# A nanobody against an HTH cro/C1-type protein

The target is an HTH cro/C1-type domain-containing protein from Bacillota.

Target sequence: MEATIGSIIRRKRGEKGISQTRLATRIGRSPQLICDIESGRKKPSIDTLIAIAKELDISLDDIFFRK

Starting nanobody: QVQLVESGGGPVEAGGSLRLSCAASGRTLSNYLVAWFRQAPGKEREFLSVLLPNGRIASIADSVKGRFTMSRDPAKITVYLQMNGLKPEDTAVYYCAALNEFPTSLNLRREDFDDWGQGTQVTVSS

Co-folded model of the target and the binder:
Amino acid sequence: MEATIGSIIRRKRGEKGISQTRLATRIGRSPQLICDIESGRKKPSIDTLIAIAKELDISLDDIFFRK
Amino acid sequence: QVQLVESGGGPVEAGGSLRLSCAASGRTLSNYLVAWFRQAPGKEREFLSVLLPNGRIASIADSVKGRFTMSRDPAKITVYLQMNGLKPEDTAVYYCAALNEFPTSLNLRREDFDDWGQGTQVTVSS
């Protein structure tokens, strides 16, 4: 099963112990957007991805080059 | 949609260098992934390299590693492809492409890019 951007976000968020709602609040987005991104229903904009990565301490290199 | 314009192509002798430019009409590319591709006659469009919004080169094709590099100007208006040590097999139309949404798959494909330039011809003579 291949990792997706949404599955990486969900895993990192779970490691930090914060809810989708709290993550959304911290980055100024809706909880529905976070849910849609994590489930794969929506592609995150680059701005949203940067904000999520900053909040969850995700390196963009890790997202791109995960092997 | 963003309109991209490539420039800087042209004829060059083998061993020479060119710098290609990619700019968006009326806006910066600061929140975009920007990539260069090329298409030689009779071949599929080949991915060359992609530049992250933070200025890092995220990937580069083995065929051009060590010879080509991407950069952007400090204002993030223009993205460059510096091509050194050019060979006749580098002859192709070079395209820039931009993406403002990250694909659900982690592997970038040409199909993932929404915005493309018209291309600039590079011809390397021996």
């Amino acid at each position: 099963m291949e990792a997706t951007i949404g599955s990486i976000i969900r895993r990192k968020r779970g490691e930090k112990g914060i809810s989708q709602t709290r993550l959304a609040t911290r980055i100024g987005r809706s909880p529905q957007l976070i849910c849609d991104i994590e489930s794969g229903r929506k592609k995150p904009s680059i701005d949203t991805l940067i904000a999520i990565a900053k909040e969850l301490d995700i390196s963009l290199d890790d997202i791109f080059f995960r092997k | 949609q963003v309109q991209l314009v490539e420039s800087g192509g042209g004829p060059v002798e083998a061993g020479g260098s060119l710098r290609l430019s990619c700019a968006a009409s009326g806006r910066t590319l600061s929140n975009y992934l920007v990539a260069w591709f090329r298409q030689a006659p009779g071949k599929e469009r080949e991915f060359l390299s992609v530049l992250l919004p933070n200025g890092r080169i995220a990937s580069i094709a083995d065929s051009v590693k060590g010879r080509f590099t991407m950069s952007r100007d400090p204002a993030k208006i223009t993205v460059y492809l510096q091509m050194n040590g050019l060979k006749p097999e580098d002859t192709a139309v070079y395209y820039c492409a931009a993406l403002n949404e990250f694909p659900t798959s982690l592997n970038l494909r040409r199909e993932d890019f929404d915005d493309w330039g018209q291309g600039t011809q590079v011809t390397v003579s021996s």

All structures and effects of edits here are computed predictions, not measurements.

## The CDR3 loop

Binder L106, numbered sequentially along its chain, nestles among target A3, T4, I5, I8, I63 and R66. What is your best estimate: does L106F strengthen, weaken or preserve binding?

It weakens it, by this prediction, and the starting nanobody remains the current lead. No reliable complex emerges, so we can only suspect that the rigid ring fits less easily than leucine.

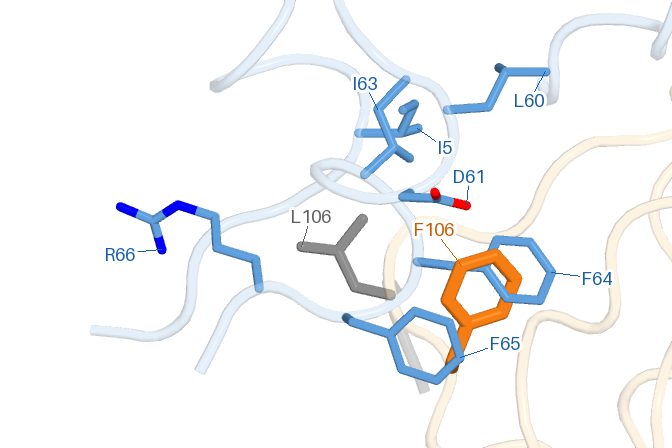
L106F laid onto the earlier pose, with the old side chain gray, the new one orange, and target residues including I5, I63 and R66 blue. Throughout, dashed lines are the polar contacts of just the one model drawn; a bond that most other predictions lack is treated as absent in the text.

Binder T104 makes a backbone hydrogen bond with target I5 and rests against target G40. Is it true that T104N would impair recognition?

True, recognition is predicted to suffer, and the binder's placement becomes uncertain. Asparagine offers the same backbone groups, but may shape the loop differently from a branched threonine.

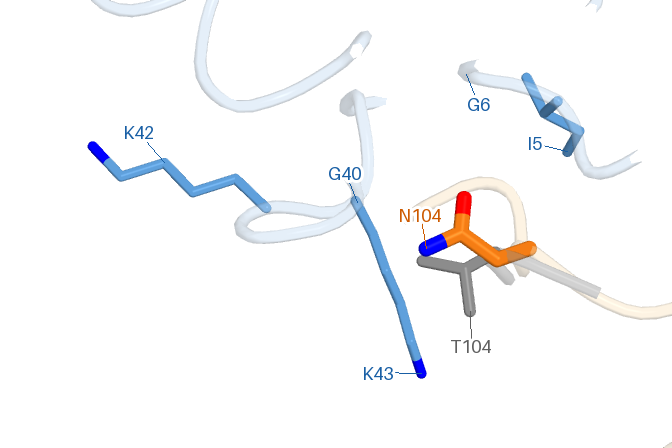
T104N beside target I5, G40 and K43.

Binder F102 sits among target I5, P44, L49, I63 and F64, its backbone bonded to that of P44. Would you estimate that F102W improves, impairs or maintains binding?

It likely maintains it, as modelled, and the edit is not kept. Tryptophan retains those contacts and adds target I46, suggesting that this hydrophobic pocket has room for a larger ring.

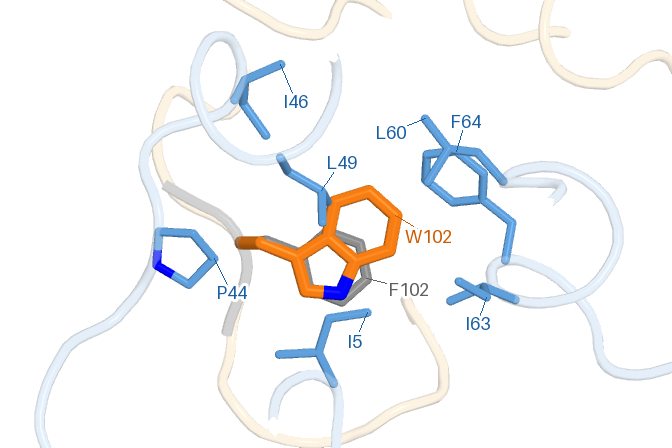
F102W among target I5, P44, I46, L49 and I63.

The next design pairs F102Y, in that pocket, with R56Y in CDR2, where the arginine forms a salt bridge with target D61. Can you tell me whether the pair tends to improve or spoil binding?

It tends to spoil predicted binding, leaving no dependable pose. Losing the charge pair or burying a hydroxyl among nonpolar residues could each be responsible.

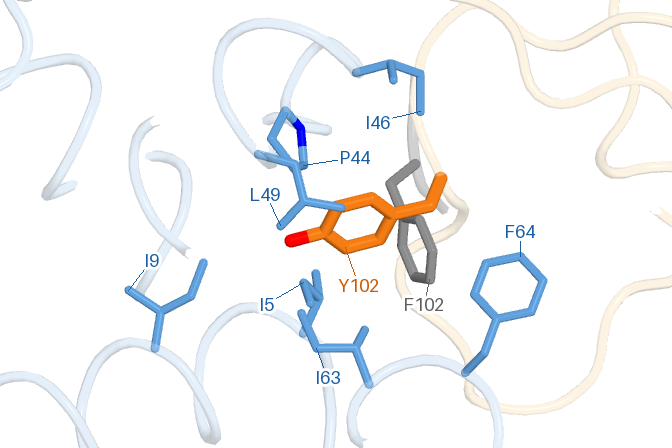
F102Y laid onto the earlier pose near target I5, P44, L49 and F64.

T104S removes a methyl group from the binder threonine beside target I5 and G40. Do you expect it to strengthen, weaken or preserve binding?

It weakens it, by this estimate. The complex is too uncertain to show why, though threonine's branch may help steady the loop in this design.

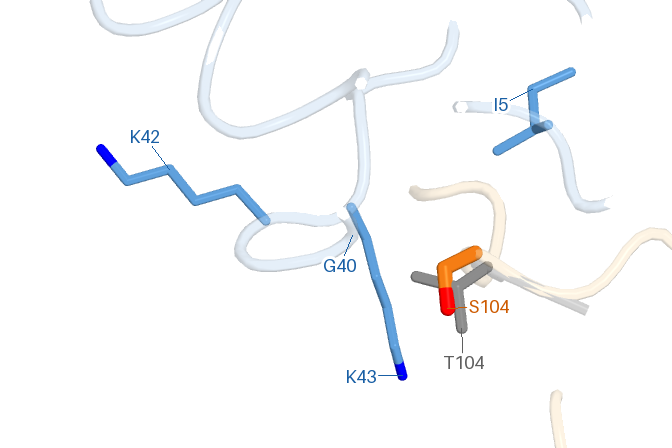
T104S near target I5, G40 and K42.

## Around target I46 and F64

Binder L33 in CDR1 lies against target I46 and F64. Suppose I say that L33F would impair recognition: is that true?

True, according to the prediction, which finds no convincing arrangement. Phenylalanine is also hydrophobic, so its size or shape is the likelier difficulty.

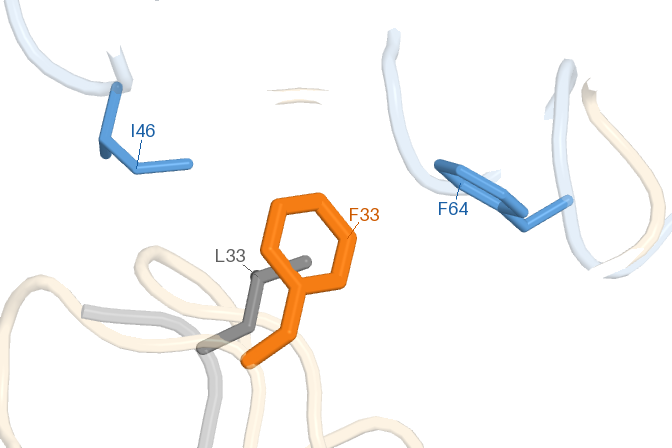
L33F beside target I46 and F64.

Binder F102 fills the hydrophobic pocket, while its neighbour P103 only grazes target I5 and K43. Would F102D with P103D improve, impair or maintain binding?

The pair likely impairs it, and the computed complex is unreliable. Burying a carboxylate is generally costly, and losing proline may loosen the loop, but we cannot separate these effects.

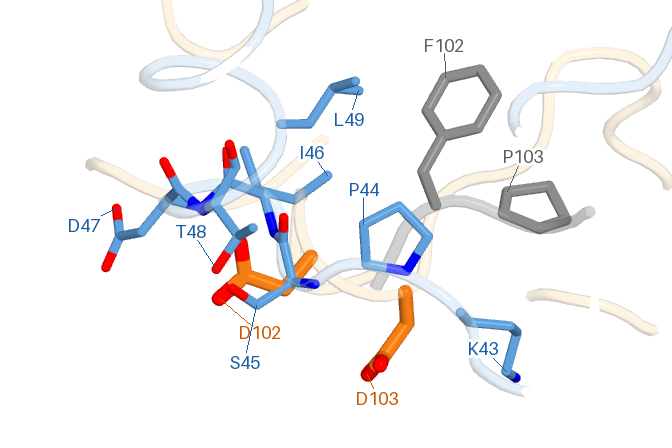
F102D and P103D laid onto the earlier pose near target K43, P44, I46 and L49.

Binder L99 in CDR3 just brushes target I46. Would you say L99W tends to improve or spoil binding?

It tends to spoil it in the prediction, with no trustworthy contacts to inspect. A lightly engaged residue need not have free space around it, and tryptophan may crowd its neighbours.

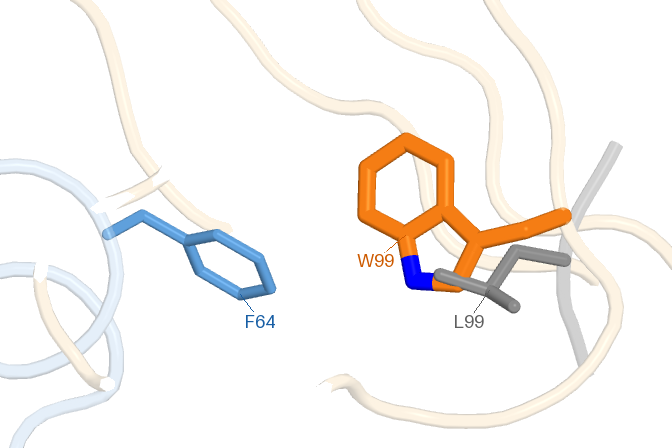
L99W with target F64.

Binder L108 leans on target F64, and binder L106 occupies the patch around target I5, I8 and I63. What is your estimate for L106I with L108Y: stronger, weaker or preserved binding?

Weaker, by this estimate, and the binder finds no settled position. Either isoleucine's different branching or tyrosine's bulk could disturb the fit. The starting nanobody is still the current lead.

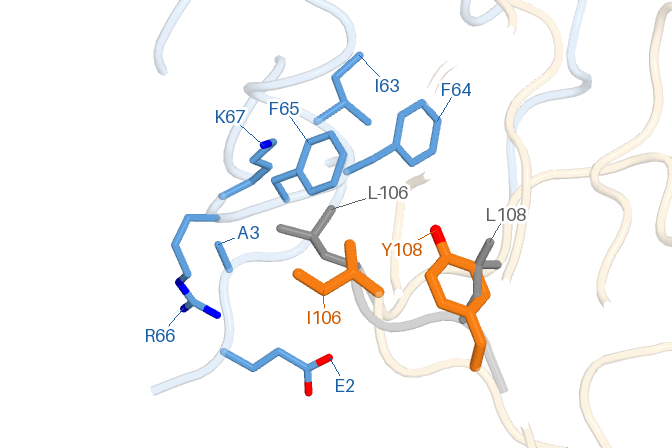
L106I and L108Y near target A3, I63, F64 and R66.

Binder N31 in CDR1 touches target D47 and hydrogen-bonds to it. This design combines N31T with F102W in the hydrophobic pocket. Is it true that the pair would impair recognition?

Not true; predicted recognition improves, and both edits enter the current lead. T31 touches target D47 without the hydrogen bond, while W102 gains target I46, loses F64 and keeps its other contacts. Since F102W alone makes little difference, N31T appears to matter, at least alongside tryptophan, although the contacts do not explain how.

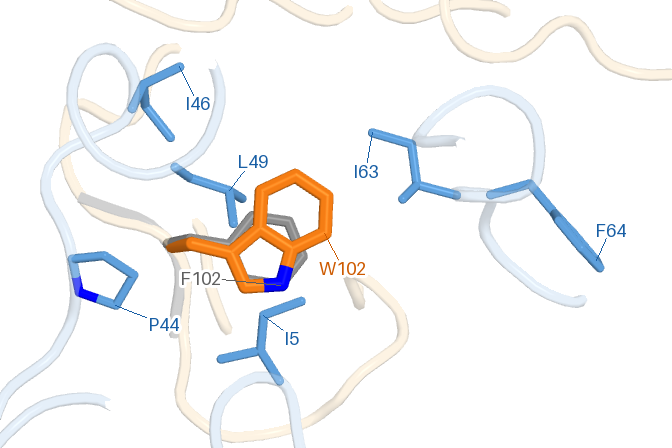
F102W amid target I5, P44, I46, L49, I63 and F64.

## The target's chain ends

Binder N107 makes only glancing contact with target D62 and F64. Do you estimate that N107E improves, impairs or maintains binding?

It likely impairs it, as modelled, and is set aside. Glutamate does form a salt bridge with target R66, but the nearby acidic D62, or the cost of shedding water, may outweigh it.

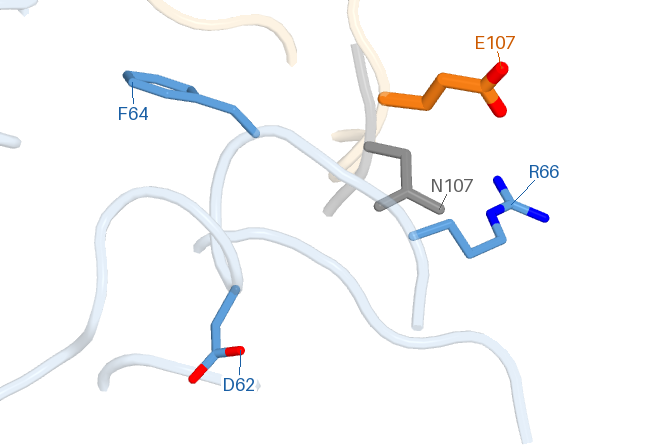
N107E near target D62, F64 and R66.

In the current lead, binder L106 rests on target I5 and I8. Can you tell me whether L106Y tends to improve or spoil binding?

It tends to improve predicted binding, and this design becomes the current lead. Tyrosine keeps both contacts, gains a backbone hydrogen bond with target A3 and bonds to the backbone of target S59. Elsewhere, binder T104 meets target T4, binder S105 touches target E2, and binder R109 forms a salt bridge with E2, while binder T31 leaves target D47.

The hydroxyl may supply an anchor that phenylalanine lacks, though L106F belongs to a different background, so the comparison is imperfect.

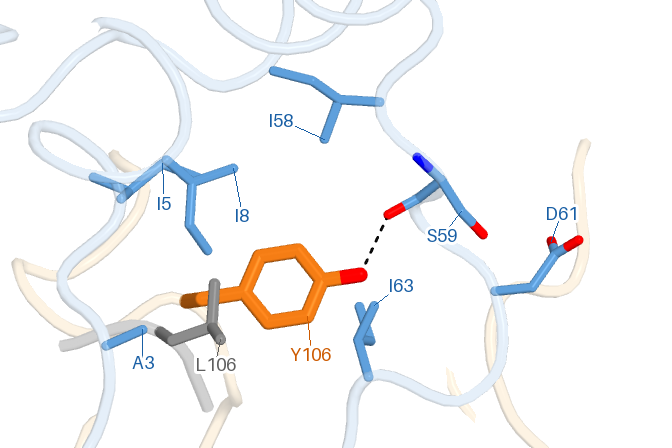
L106Y among target A3, I5, I8 and S59.

## The CDR2 and CDR3 contacts

Binder L33 now touches target I46, and binder L52 lies against target I50 and L60. Would you expect L33M with L52R to strengthen, weaken or preserve binding?

It weakens it greatly, by this estimate, and no credible pose remains. Placing a charge against hydrophobic residues is a plausible cause, but the flexible methionine may contribute too.

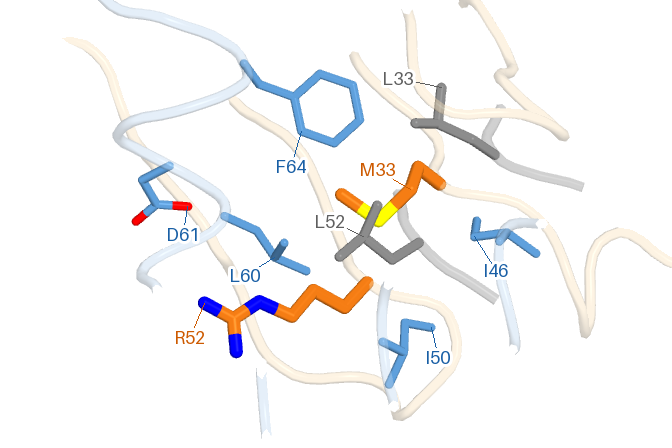
L52R and L33M near target I46, I50 and L60.

Binder T104 now rests on target T4 and still bonds to the backbone of target I5. In this setting, is it true that T104S would impair recognition?

Not true; predicted recognition stays steady, and the current lead keeps threonine. Serine holds the I5 bond but loses the T4 contact, and binder N100 loses its backbone bond to target I46. Perhaps the loop's added anchors now make the methyl group dispensable.

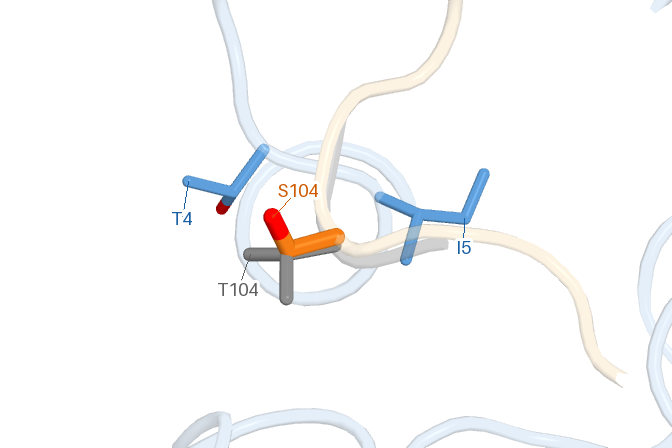
T104S beside target T4 and I5.

Binder R56 pairs with target D61, while binder A58 touches target I63 and shares a backbone hydrogen bond with target D62. Does R56I with A58P improve, impair or maintain binding?

It likely impairs it, by this calculation, so neither edit is kept. Isoleucine makes no lasting target contact, and proline, which has no backbone NH, still touches I63 but loses the D62 bond. Binder S105 also leaves target E2. Any of these losses could matter.

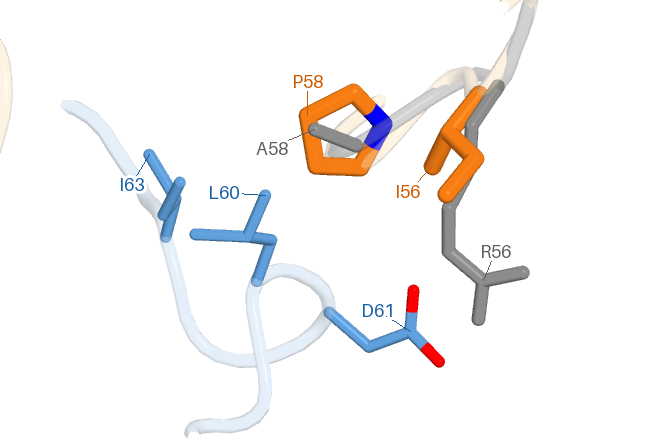
A58P and R56I near target L60, D61 and I63.

Binder N107 now lies against target I63 and F65 and hydrogen-bonds to the I63 backbone. Would you say N107L tends to improve or spoil binding?

It tends to improve it, as predicted, and the edit joins the current lead. Leucine gives up the hydrogen bond but keeps both neighbours. A nonpolar side chain probably suits them better than an amide, which also fits the earlier setback with glutamate.

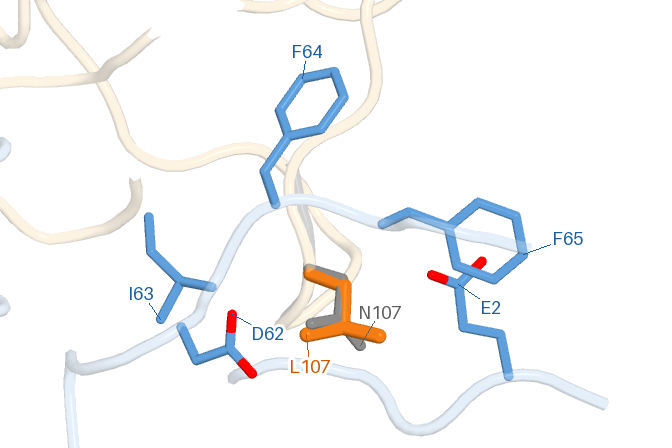
N107L beside target I63, F64 and F65.

Binder L108 contacts target I63 and F64, with backbone hydrogen bonds to target I63 and F65, and binder L33 still meets target I46. What is your best estimate: does L33Y with L108V strengthen, weaken or preserve binding?

It weakens it sharply, by this prediction, and the binding arrangement becomes unclear. Tyrosine may crowd position 33, as phenylalanine perhaps does, and valine may reach less far than leucine, but neither can be blamed alone.

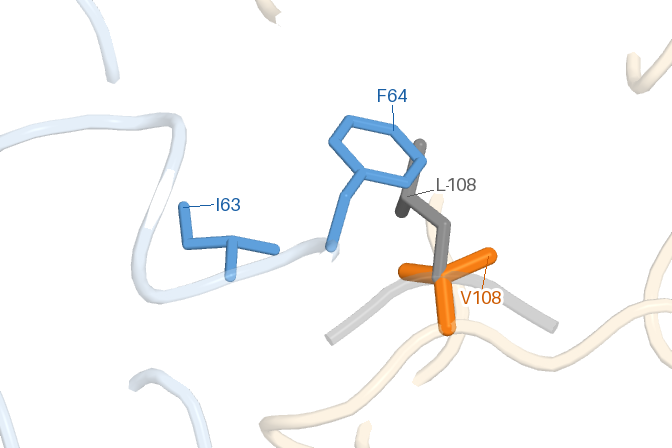
L108V beside target I63 and F64.

## What this target wants from a binder

The best design carries N31T, F102W, L106Y and N107L, and its predicted binding is far better than that of the starting nanobody.

Final sequence: QVQLVESGGGPVEAGGSLRLSCAASGRTLSTYLVAWFRQAPGKEREFLSVLLPNGRIASIADSVKGRFTMSRDPAKITVYLQMNGLKPEDTAVYYCAALNEWPTSYLLRREDFDDWGQGTQVTVSS

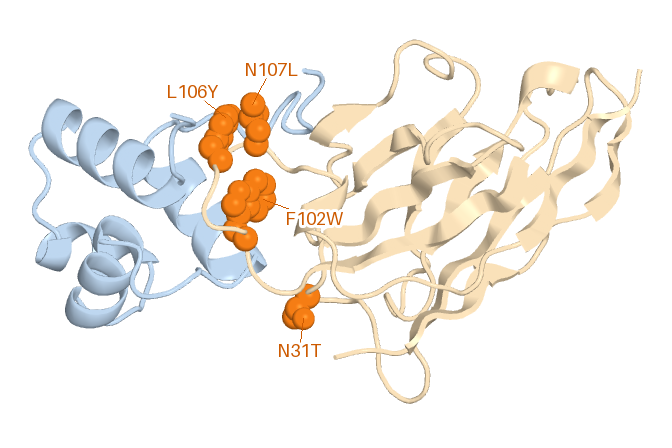
The whole final complex, with the target pale blue, the binder pale orange and side chains that differ from the start as orange spheres.

The predictions favor a hydrophobic CDR3 secured by backbone hydrogen bonds at binder positions 102, 104, 106 and 108. Position 102 suits phenylalanine or tryptophan against target I5, P44, L49 and I63, with a gain seen when tryptophan accompanies N31T. Position 106 suits tyrosine, whose ring covers target I5 and I8 while its hydroxyl reaches the target S59 backbone. Leucines at 107 and 108 cover target I63 through F65, and threonine is the safest choice tried at 104.

Around that loop, they favor keeping binder L33 and L52 against target I46, I50 and L60, and binder A58 bonded to the target's backbone. Framework F37 and F47 cover target F64, while binder R56 and R109 pair with target D61 and E2.

They disfavor bulky rings at binder positions 33 and 99 and glutamate at 107. Designs that put charge at 52 or 102, or replace R56, also fare poorly, although each carries another edit. Above all, judge each edit in its setting: a new salt bridge can accompany weaker predicted binding, and a lost hydrogen bond can accompany a predicted gain.